Client: The target is a Nudix hydrolase domain-containing protein from Candidatus Uhrbacteria.

Target sequence: MIRQAAISLITRPGRNYVLLGLNNQGRHKGRIIPPSETVKPGETPLQAAYRGIKEEVHGVSVGKLRPVGVFQIFFEGTPEHNIELHVFRGTIIRGTPRACRKEFSWLKFYRSEKAPVDKMWPDARLWWPRLQALGPTDAVLGLRLTLPAEPRFVVSRINPPSSEEVAFAKAV

Starting binder sequence: MPLSPRVKYEPFLRVKKDNPEALEKGLEDFKKLLRIIFKENGDADSKKEIEEIISSVRAAYLKSKKKDDGNDYFDVSIEIDP

Computed backbone of the complex, before any changes:
């Protein structure tokens, strides 16, 4: 029972640029992230991706979203943070993106290799660099990651994870 | 940028058995992904290992096309420990 999220990499023709924004709401306030949504019950990750773009990015027409990859991230010490990230890519056909002020204070294009990964979600340093290897194809590619607990959640852990914690991480 | 030494990677590939062109395009991207993973694990001279993995995946794909097990997809995953 892993939580699912959809991430939309909105690009423009030519160079490898990606649209990021300064999140101004909720628990991700202050992070610089792409449009993203938790996948709702009865919704596909692709549907969630389109919903997020519609709600969060105004002033543009984005072409067909294509899957780029899937990242399954397991946290041994905090399995409640386990997440499956579905990453899509779509190219702007026309227009200039404007932030929906309810979600982002601003939107800006970054060269993908110069994106400020240390200002993204804490796990992004592990999967963002791997996006460079993933491209649109009829094959489905992905990467499952098994991580130790995030540093902020590790409270002097001196024992290995319990068998129950390992079994849960493997089942998802 | 170094990753945690305890991160376990499991790259995976799924493709329809009747689409060898998609397999070859997928393998090109799979190889790039493997290069990144091996480099991050400090194994910069991993070309032979990666080519062996790719060759094994291709061979497994060809065998999977001969099996009539009702599965339209070829799936493979590789576990890479630090």

Consultant: All structures and binding changes here are computed predictions, not laboratory measurements.

Client: In the first round, what are the binder replacements Leu3→Phe, Val7→Thr and Phe12→Ser likely to do to binding?

Consultant: Likely enhance it. The starting design has no reliable placement on the target, but this one does. The binder's Phe3 rests against target Arg125 and Leu126, and its Thr7 grazes target residues 146 to 148. Ser12, in the binder's first strand, forms a backbone hydrogen bond with target Gly142. A small side chain may help the strands approach, though the three effects can't be separated. This becomes the running best.

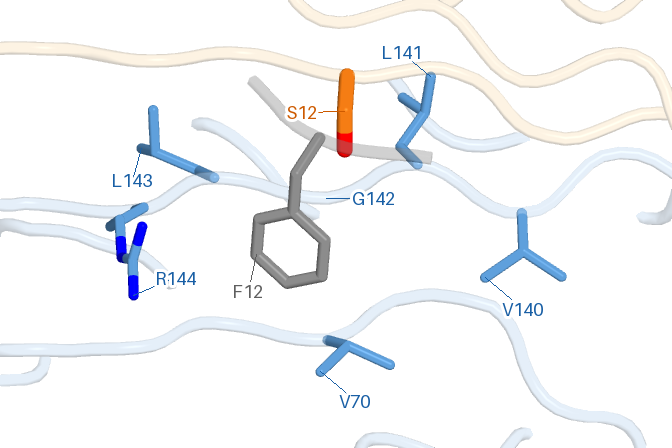
Phe12→Ser beside target Leu141, Gly142 and Leu143, with the old side chain gray, the new one orange and target residues blue. Only one of the repeated predictions is pictured each time, with dashes for its possible hydrogen bonds; the discussion ignores those that don't recur across predictions.

Client: Which direction does binding move with Pro2→Leu and Phe30→Leu?

Consultant: Downward, in the prediction. In the running best, loop residue Pro2 brushes target Arg125, while Phe30, in the first helix, sits against target Leu141. The variant has no dependable pose, so there are no new contacts to explain the drop. Neither replacement is kept.

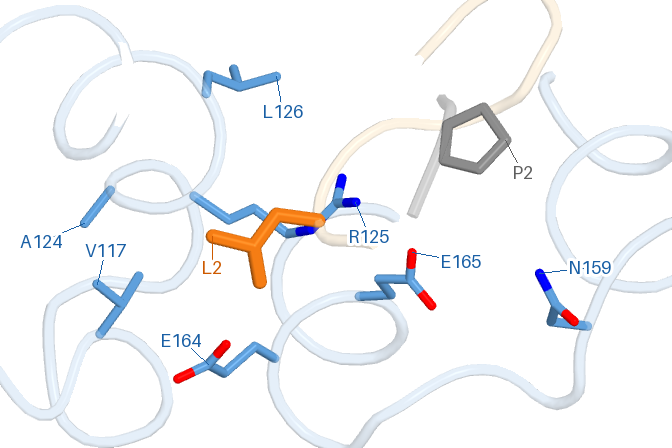
Pro2→Leu overlaid on the earlier pose, near target Arg125, Leu126 and Glu164.

Client: Can you tell me whether Glu10→Lys, Pro11→Lys and Phe30→Tyr improve or worsen binding?

Consultant: They are predicted to worsen it greatly, leaving no credible pose. The binder's Glu10 lies against target Arg144 and bonds to its backbone, while Pro11 and Phe30 touch target Leu143 and Leu141. Lysine at 10 would put like charges together, and the other two replacements bring polar groups to nonpolar contacts. Any of these could contribute, and all are dropped.

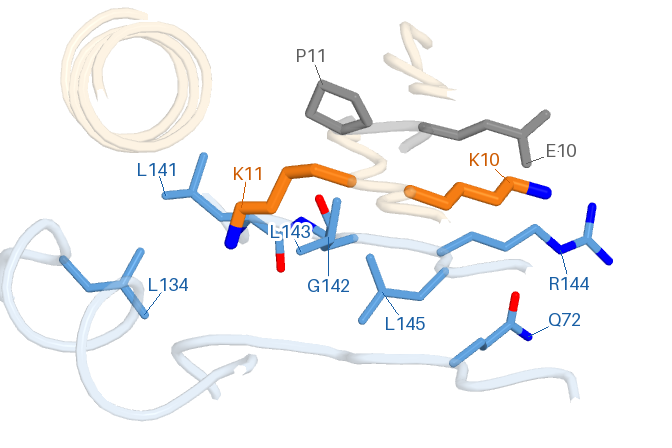
Glu10→Lys and Pro11→Lys overlaid on the earlier pose, beside target Leu143 and Arg144.

Client: State how Arg14→Lys and Leu33→Ala alter the interaction with the target.

Consultant: The modelled interaction is diminished, and the pose becomes uncertain. The binder's Arg14 bonds to target Val140 through its backbone, which lysine could also do. Its Leu33 leans on target Arg130 from the first helix, and alanine would offer much less surface. I suspect that loss, though it isn't tested alone. The running best stands.

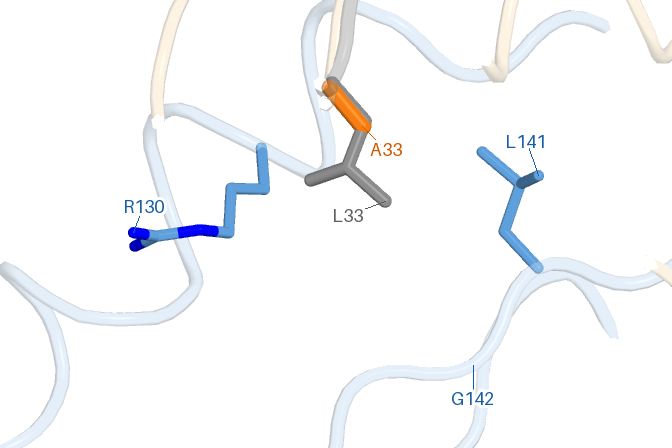
Leu33→Ala overlaid on the earlier pose, near target Arg130 and Leu141.

Client: What are Lys32→Asp and Ile36→Phe likely to do to binding?

Consultant: Likely enhance it. On the binder's first helix, Lys32 only skims target Ala133, whereas Asp32 forms a salt bridge with target Arg130. Ile36 already touches that arginine, but the larger Phe36 also reaches target Leu126. Opposite charges and wider packing are both plausible reasons. The pose shifts too: binder Lys16 meets target Asp138, and binder Asp29 leaves target Leu134. Both replacements enter the running best.

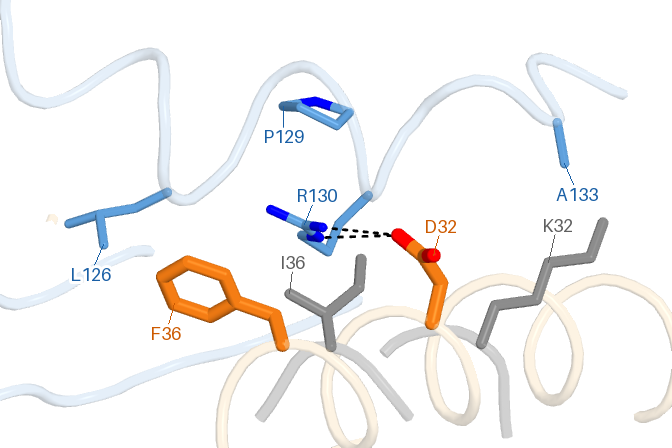
Lys32→Asp and Ile36→Phe with target Leu126, Arg130 and Ala133.

Client: Which direction does binding move with Phe3→Leu, Ser12→His and Leu33→Arg?

Consultant: Sharply downward, by prediction, with no trustworthy pose. The binder's Phe3 makes only glancing contacts at this stage, and Ser12 holds its backbone bond to target Gly142. Leu33 now nestles among target Arg130, Leu141 and Leu143, so arginine would bring a charge next to two leucines and another positive charge. Histidine may also crowd the strand pairing. None is carried forward.

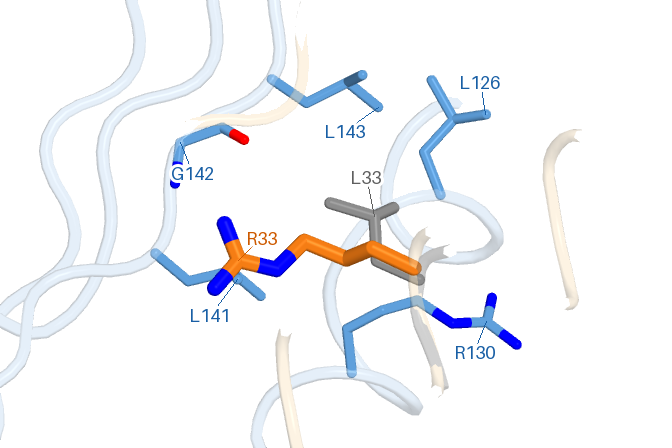
Leu33→Arg overlaid on the earlier pose, among target Arg130, Leu141 and Leu143.

Client: Can you tell me whether Asp29→Ala, Phe30→Leu and Asp81→Lys improve or worsen binding?

Consultant: They improve it, according to the prediction. The binder's Asp29 lies against target Arg130 and Leu141, whereas Ala29 settles on target Ala133 and Leu134, a nonpolar patch that probably suits a methyl group better. Leu30 keeps the contact with target Leu141, so its earlier setback apparently depended on context. Position 81 has no lasting target contact either way. Binder Phe3 and Ser4 pick up target Leu145 and Pro148, while binder Lys16 loses target Asp138. All three replacements join the running best.

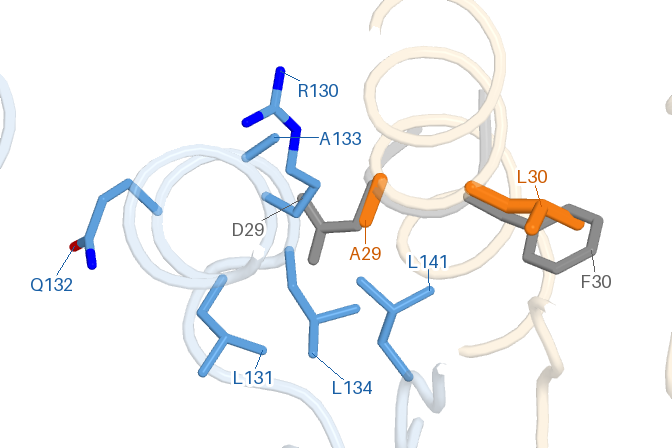
Asp29→Ala and Phe30→Leu facing target Ala133, Leu134 and Leu141.

Client: State how Glu10→Phe, Pro11→Val and Ala29→Leu alter the interaction.

Consultant: The predicted interaction is severely diminished, and no firm pose remains. The binder's Glu10 now has a salt bridge with target Arg144, which phenylalanine can't form. Valine changes the residue resting on target Leu143, and leucine may be too large for Ala29's spot against target Ala133 and Leu134. The causes can't be disentangled, and the set is discarded.

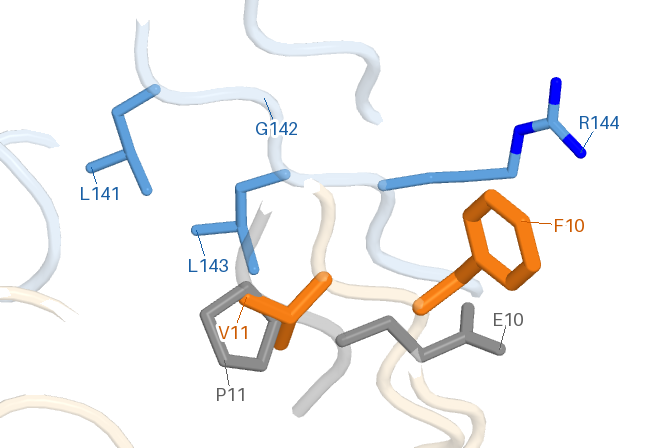
Glu10→Phe and Pro11→Val alongside target Leu143 and Arg144.

Client: What are Met1→Ser, Pro2→Leu and Arg6→Phe likely to do to binding?

Consultant: Likely enhance it. All three sit in the binder's opening loop. Met1's backbone hydrogen bond to target Arg125 gives way to a faint touch between Ser1 and target Glu164. Leu2 lies against that glutamate, where Pro2 has no consistent partner, so this leucine also seems to depend on context. Phe6 keeps Arg6's contact with target Pro148, and aromatic rings often pack well on proline. Binder Ser4 trades that proline for a backbone hydrogen bond to target Glu165. The three go into the running best, sharing the credit.

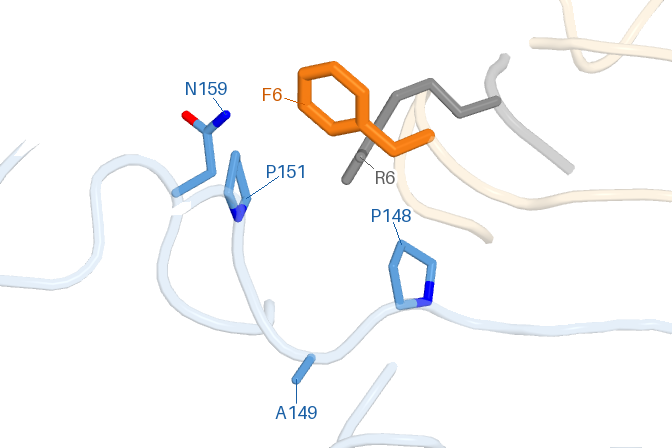
Arg6→Phe near target Pro148, Ala149 and Pro151.

Client: Which direction does binding move with Ser12→Tyr, Leu13→Met and Ala22→Arg?

Consultant: Steeply downward in the prediction, with no settled pose. The binder's Ser12 pairs with target Gly142, Leu13 rests on target Leu141, and Ala22 just reaches the target loop from Thr137 to Ala139. Tyrosine and arginine both add considerable bulk near the target, so crowding is a reasonable guess. The running best is unchanged.

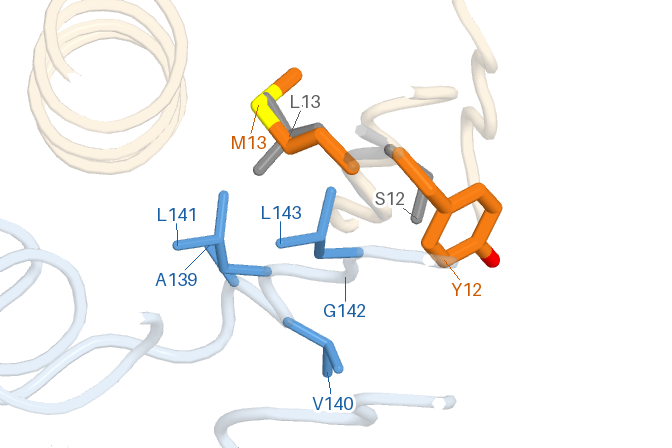
Ser12→Tyr and Leu13→Met overlaid on the earlier pose, beside target Leu141 and Gly142.

Client: Can you tell me whether Leu13→Gly, Val15→Pro and Phe36→Tyr improve or worsen binding?

Consultant: They worsen predicted binding substantially, and the binder can't be placed reliably. Glycine removes the side chain touching target Leu141. Proline replaces the valine on target Ala139 and, lacking a backbone NH, tends to disrupt strands. Tyrosine adds a hydroxyl to the ring lying on target Leu126 and Arg130. A weakened strand is my guess, and none is retained.

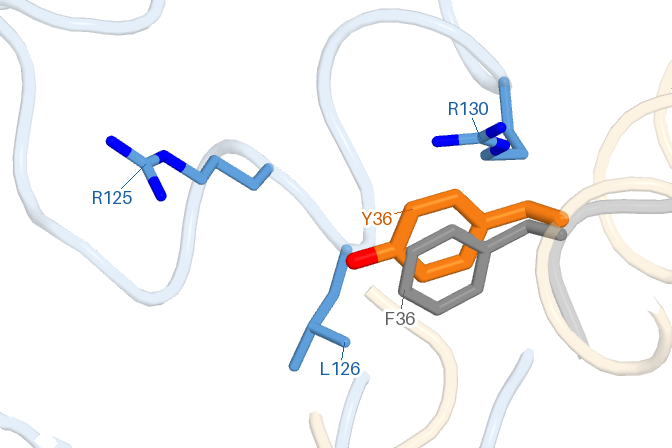
Phe36→Tyr overlaid on the earlier pose, near target Leu126 and Arg130.

Client: State how Asp43→Ile and Glu49→Ile alter the interaction.

Consultant: The computed interaction is diminished. Neither binder position, one in a loop and one in the second helix, has a regular target contact before or after. Yet the pose moves, binder Phe3 loses target Leu145 and Leu147, and binder Ser4 loses its bond to target Glu165. The effect appears indirect, and the contacts don't reveal its cause. Both are set aside.

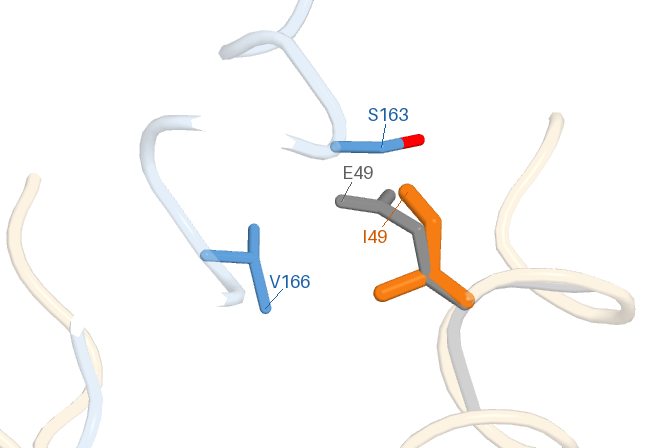
Glu49→Ile near target Ser163 and Val166, with the old binder overlaid on the new pose.

Client: What are Leu2→Phe, Leu13→Ile and Ala29→Ser likely to do to binding?

Consultant: Likely diminish it. The binder's Phe2 leaves target Glu164 for Phe75, Pro122, Asp123 and Leu147, while its neighbor Phe3 loses target Leu145, Leu147 and Phe168. The two rings may be competing. Ile13 only grazes target Val140 and Leu141, loosening Leu13's contact. Ser29 hydrogen-bonds to the backbone of target Arg130 but gives up target Ala133. Gains elsewhere, such as binder Leu33 on target Leu126, evidently don't compensate, so the running best stays.

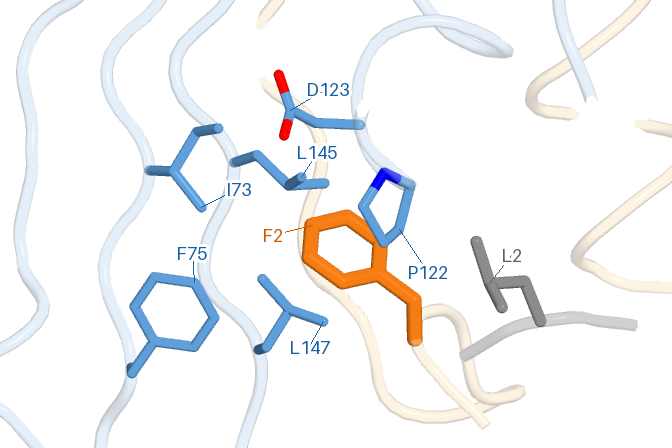
Leu2→Phe near target Phe75, Pro122, Asp123 and Leu147, with the old binder overlaid on the new pose.

Client: Which direction does binding move with Arg14→Trp, Ala22→Met and Ile37→Lys?

Consultant: Far downward, as modelled, with no convincing pose. The binder's Arg14 bonds to the backbone of target Val140, Ala22 skims the target loop around Asp138, and Ile37 lightly touches target Leu143. Added bulk at 14 or 22, or a charge beside that leucine, could interfere, but these contacts don't single out a cause. All are dropped.

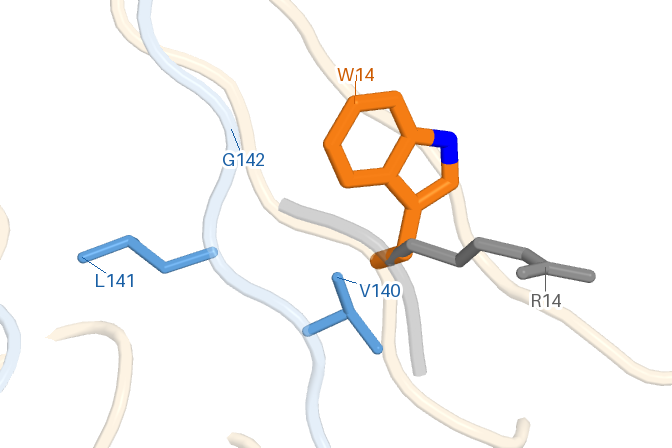
Arg14→Trp beside target Val140, Leu141 and Gly142.

Client: Can you tell me whether Ser12→Phe and Ala29→Ser improve or worsen binding?

Consultant: They are expected to worsen it markedly. The binder's Phe12 keeps the backbone bond to target Gly142 and adds packing against it, Val70 and Leu143. Ser29 again bonds to the backbone of target Arg130, but loses target Ala133 and Leu141. Farther away, binder Phe3 loses target Leu147, and binder Ser4 loses target Glu165. New local contacts can evidently accompany a poorer overall fit. Neither replacement is kept.

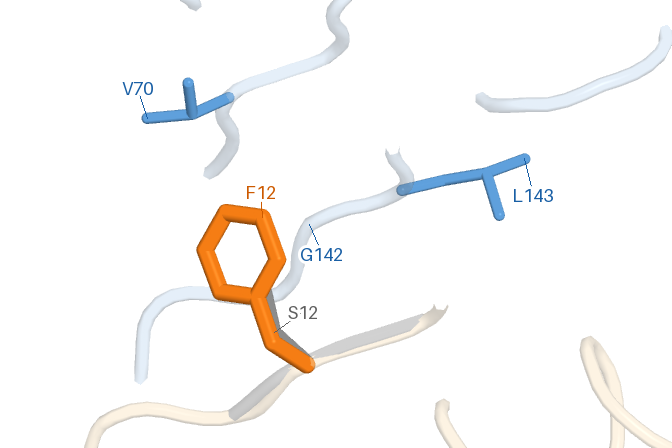
Ser12→Phe with target Val70, Gly142 and Leu143.

Client: Which design is best overall?

Consultant: The one from round nine, which also carries the replacements from rounds one, five and seven. Its predicted binding is far better than the start's, and its interface is modelled with confidence.

Final sequence: SLFSPFTKYEPSLRVKKDNPEALEKGLEALKDLLRFIFKENGDADSKKEIEEIISSVRAAYLKSKKKDDGNDYFDVSIEIKP

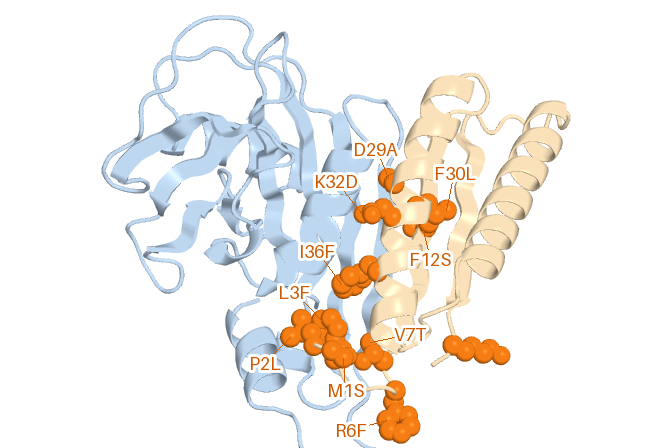
The whole final complex, with the target pale blue, the binder pale orange and side chains that differ from the start as orange spheres.

Client: What does this target want from a binder?

Consultant: The predictions favor a strand paired with the target's own, with binder Lys8, Glu10, Ser12 and Arg14 making backbone bonds to target Thr146, Arg144, Gly142 and Val140. Between them, binder Tyr9, Pro11, Leu13 and Val15 cover target Leu145, Leu143, Leu141 and Ala139. Position 10 seems to suit an acid, facing target Arg144, and position 12 a small residue.

On the binder's helix, they favor a small nonpolar residue at 29 against target Ala133 and Leu134, leucines at 30 and 33 on target Leu141, an acid at 32 for target Arg130, and phenylalanine at 36 over target Leu126. In the opening loop, they favor Phe3 among target Leu126, Leu145, Leu147 and Phe168, with Phe6 on target Pro148 and Ser4 bonded to target Glu165.

They disfavor rings at 12, losing the acid at 10, glycine at 13 or proline at 15, serine or leucine at 29, shrinking or charging 33, and changes that dislodge Phe3. Since replacements always come in groups, each single-position preference remains an inference.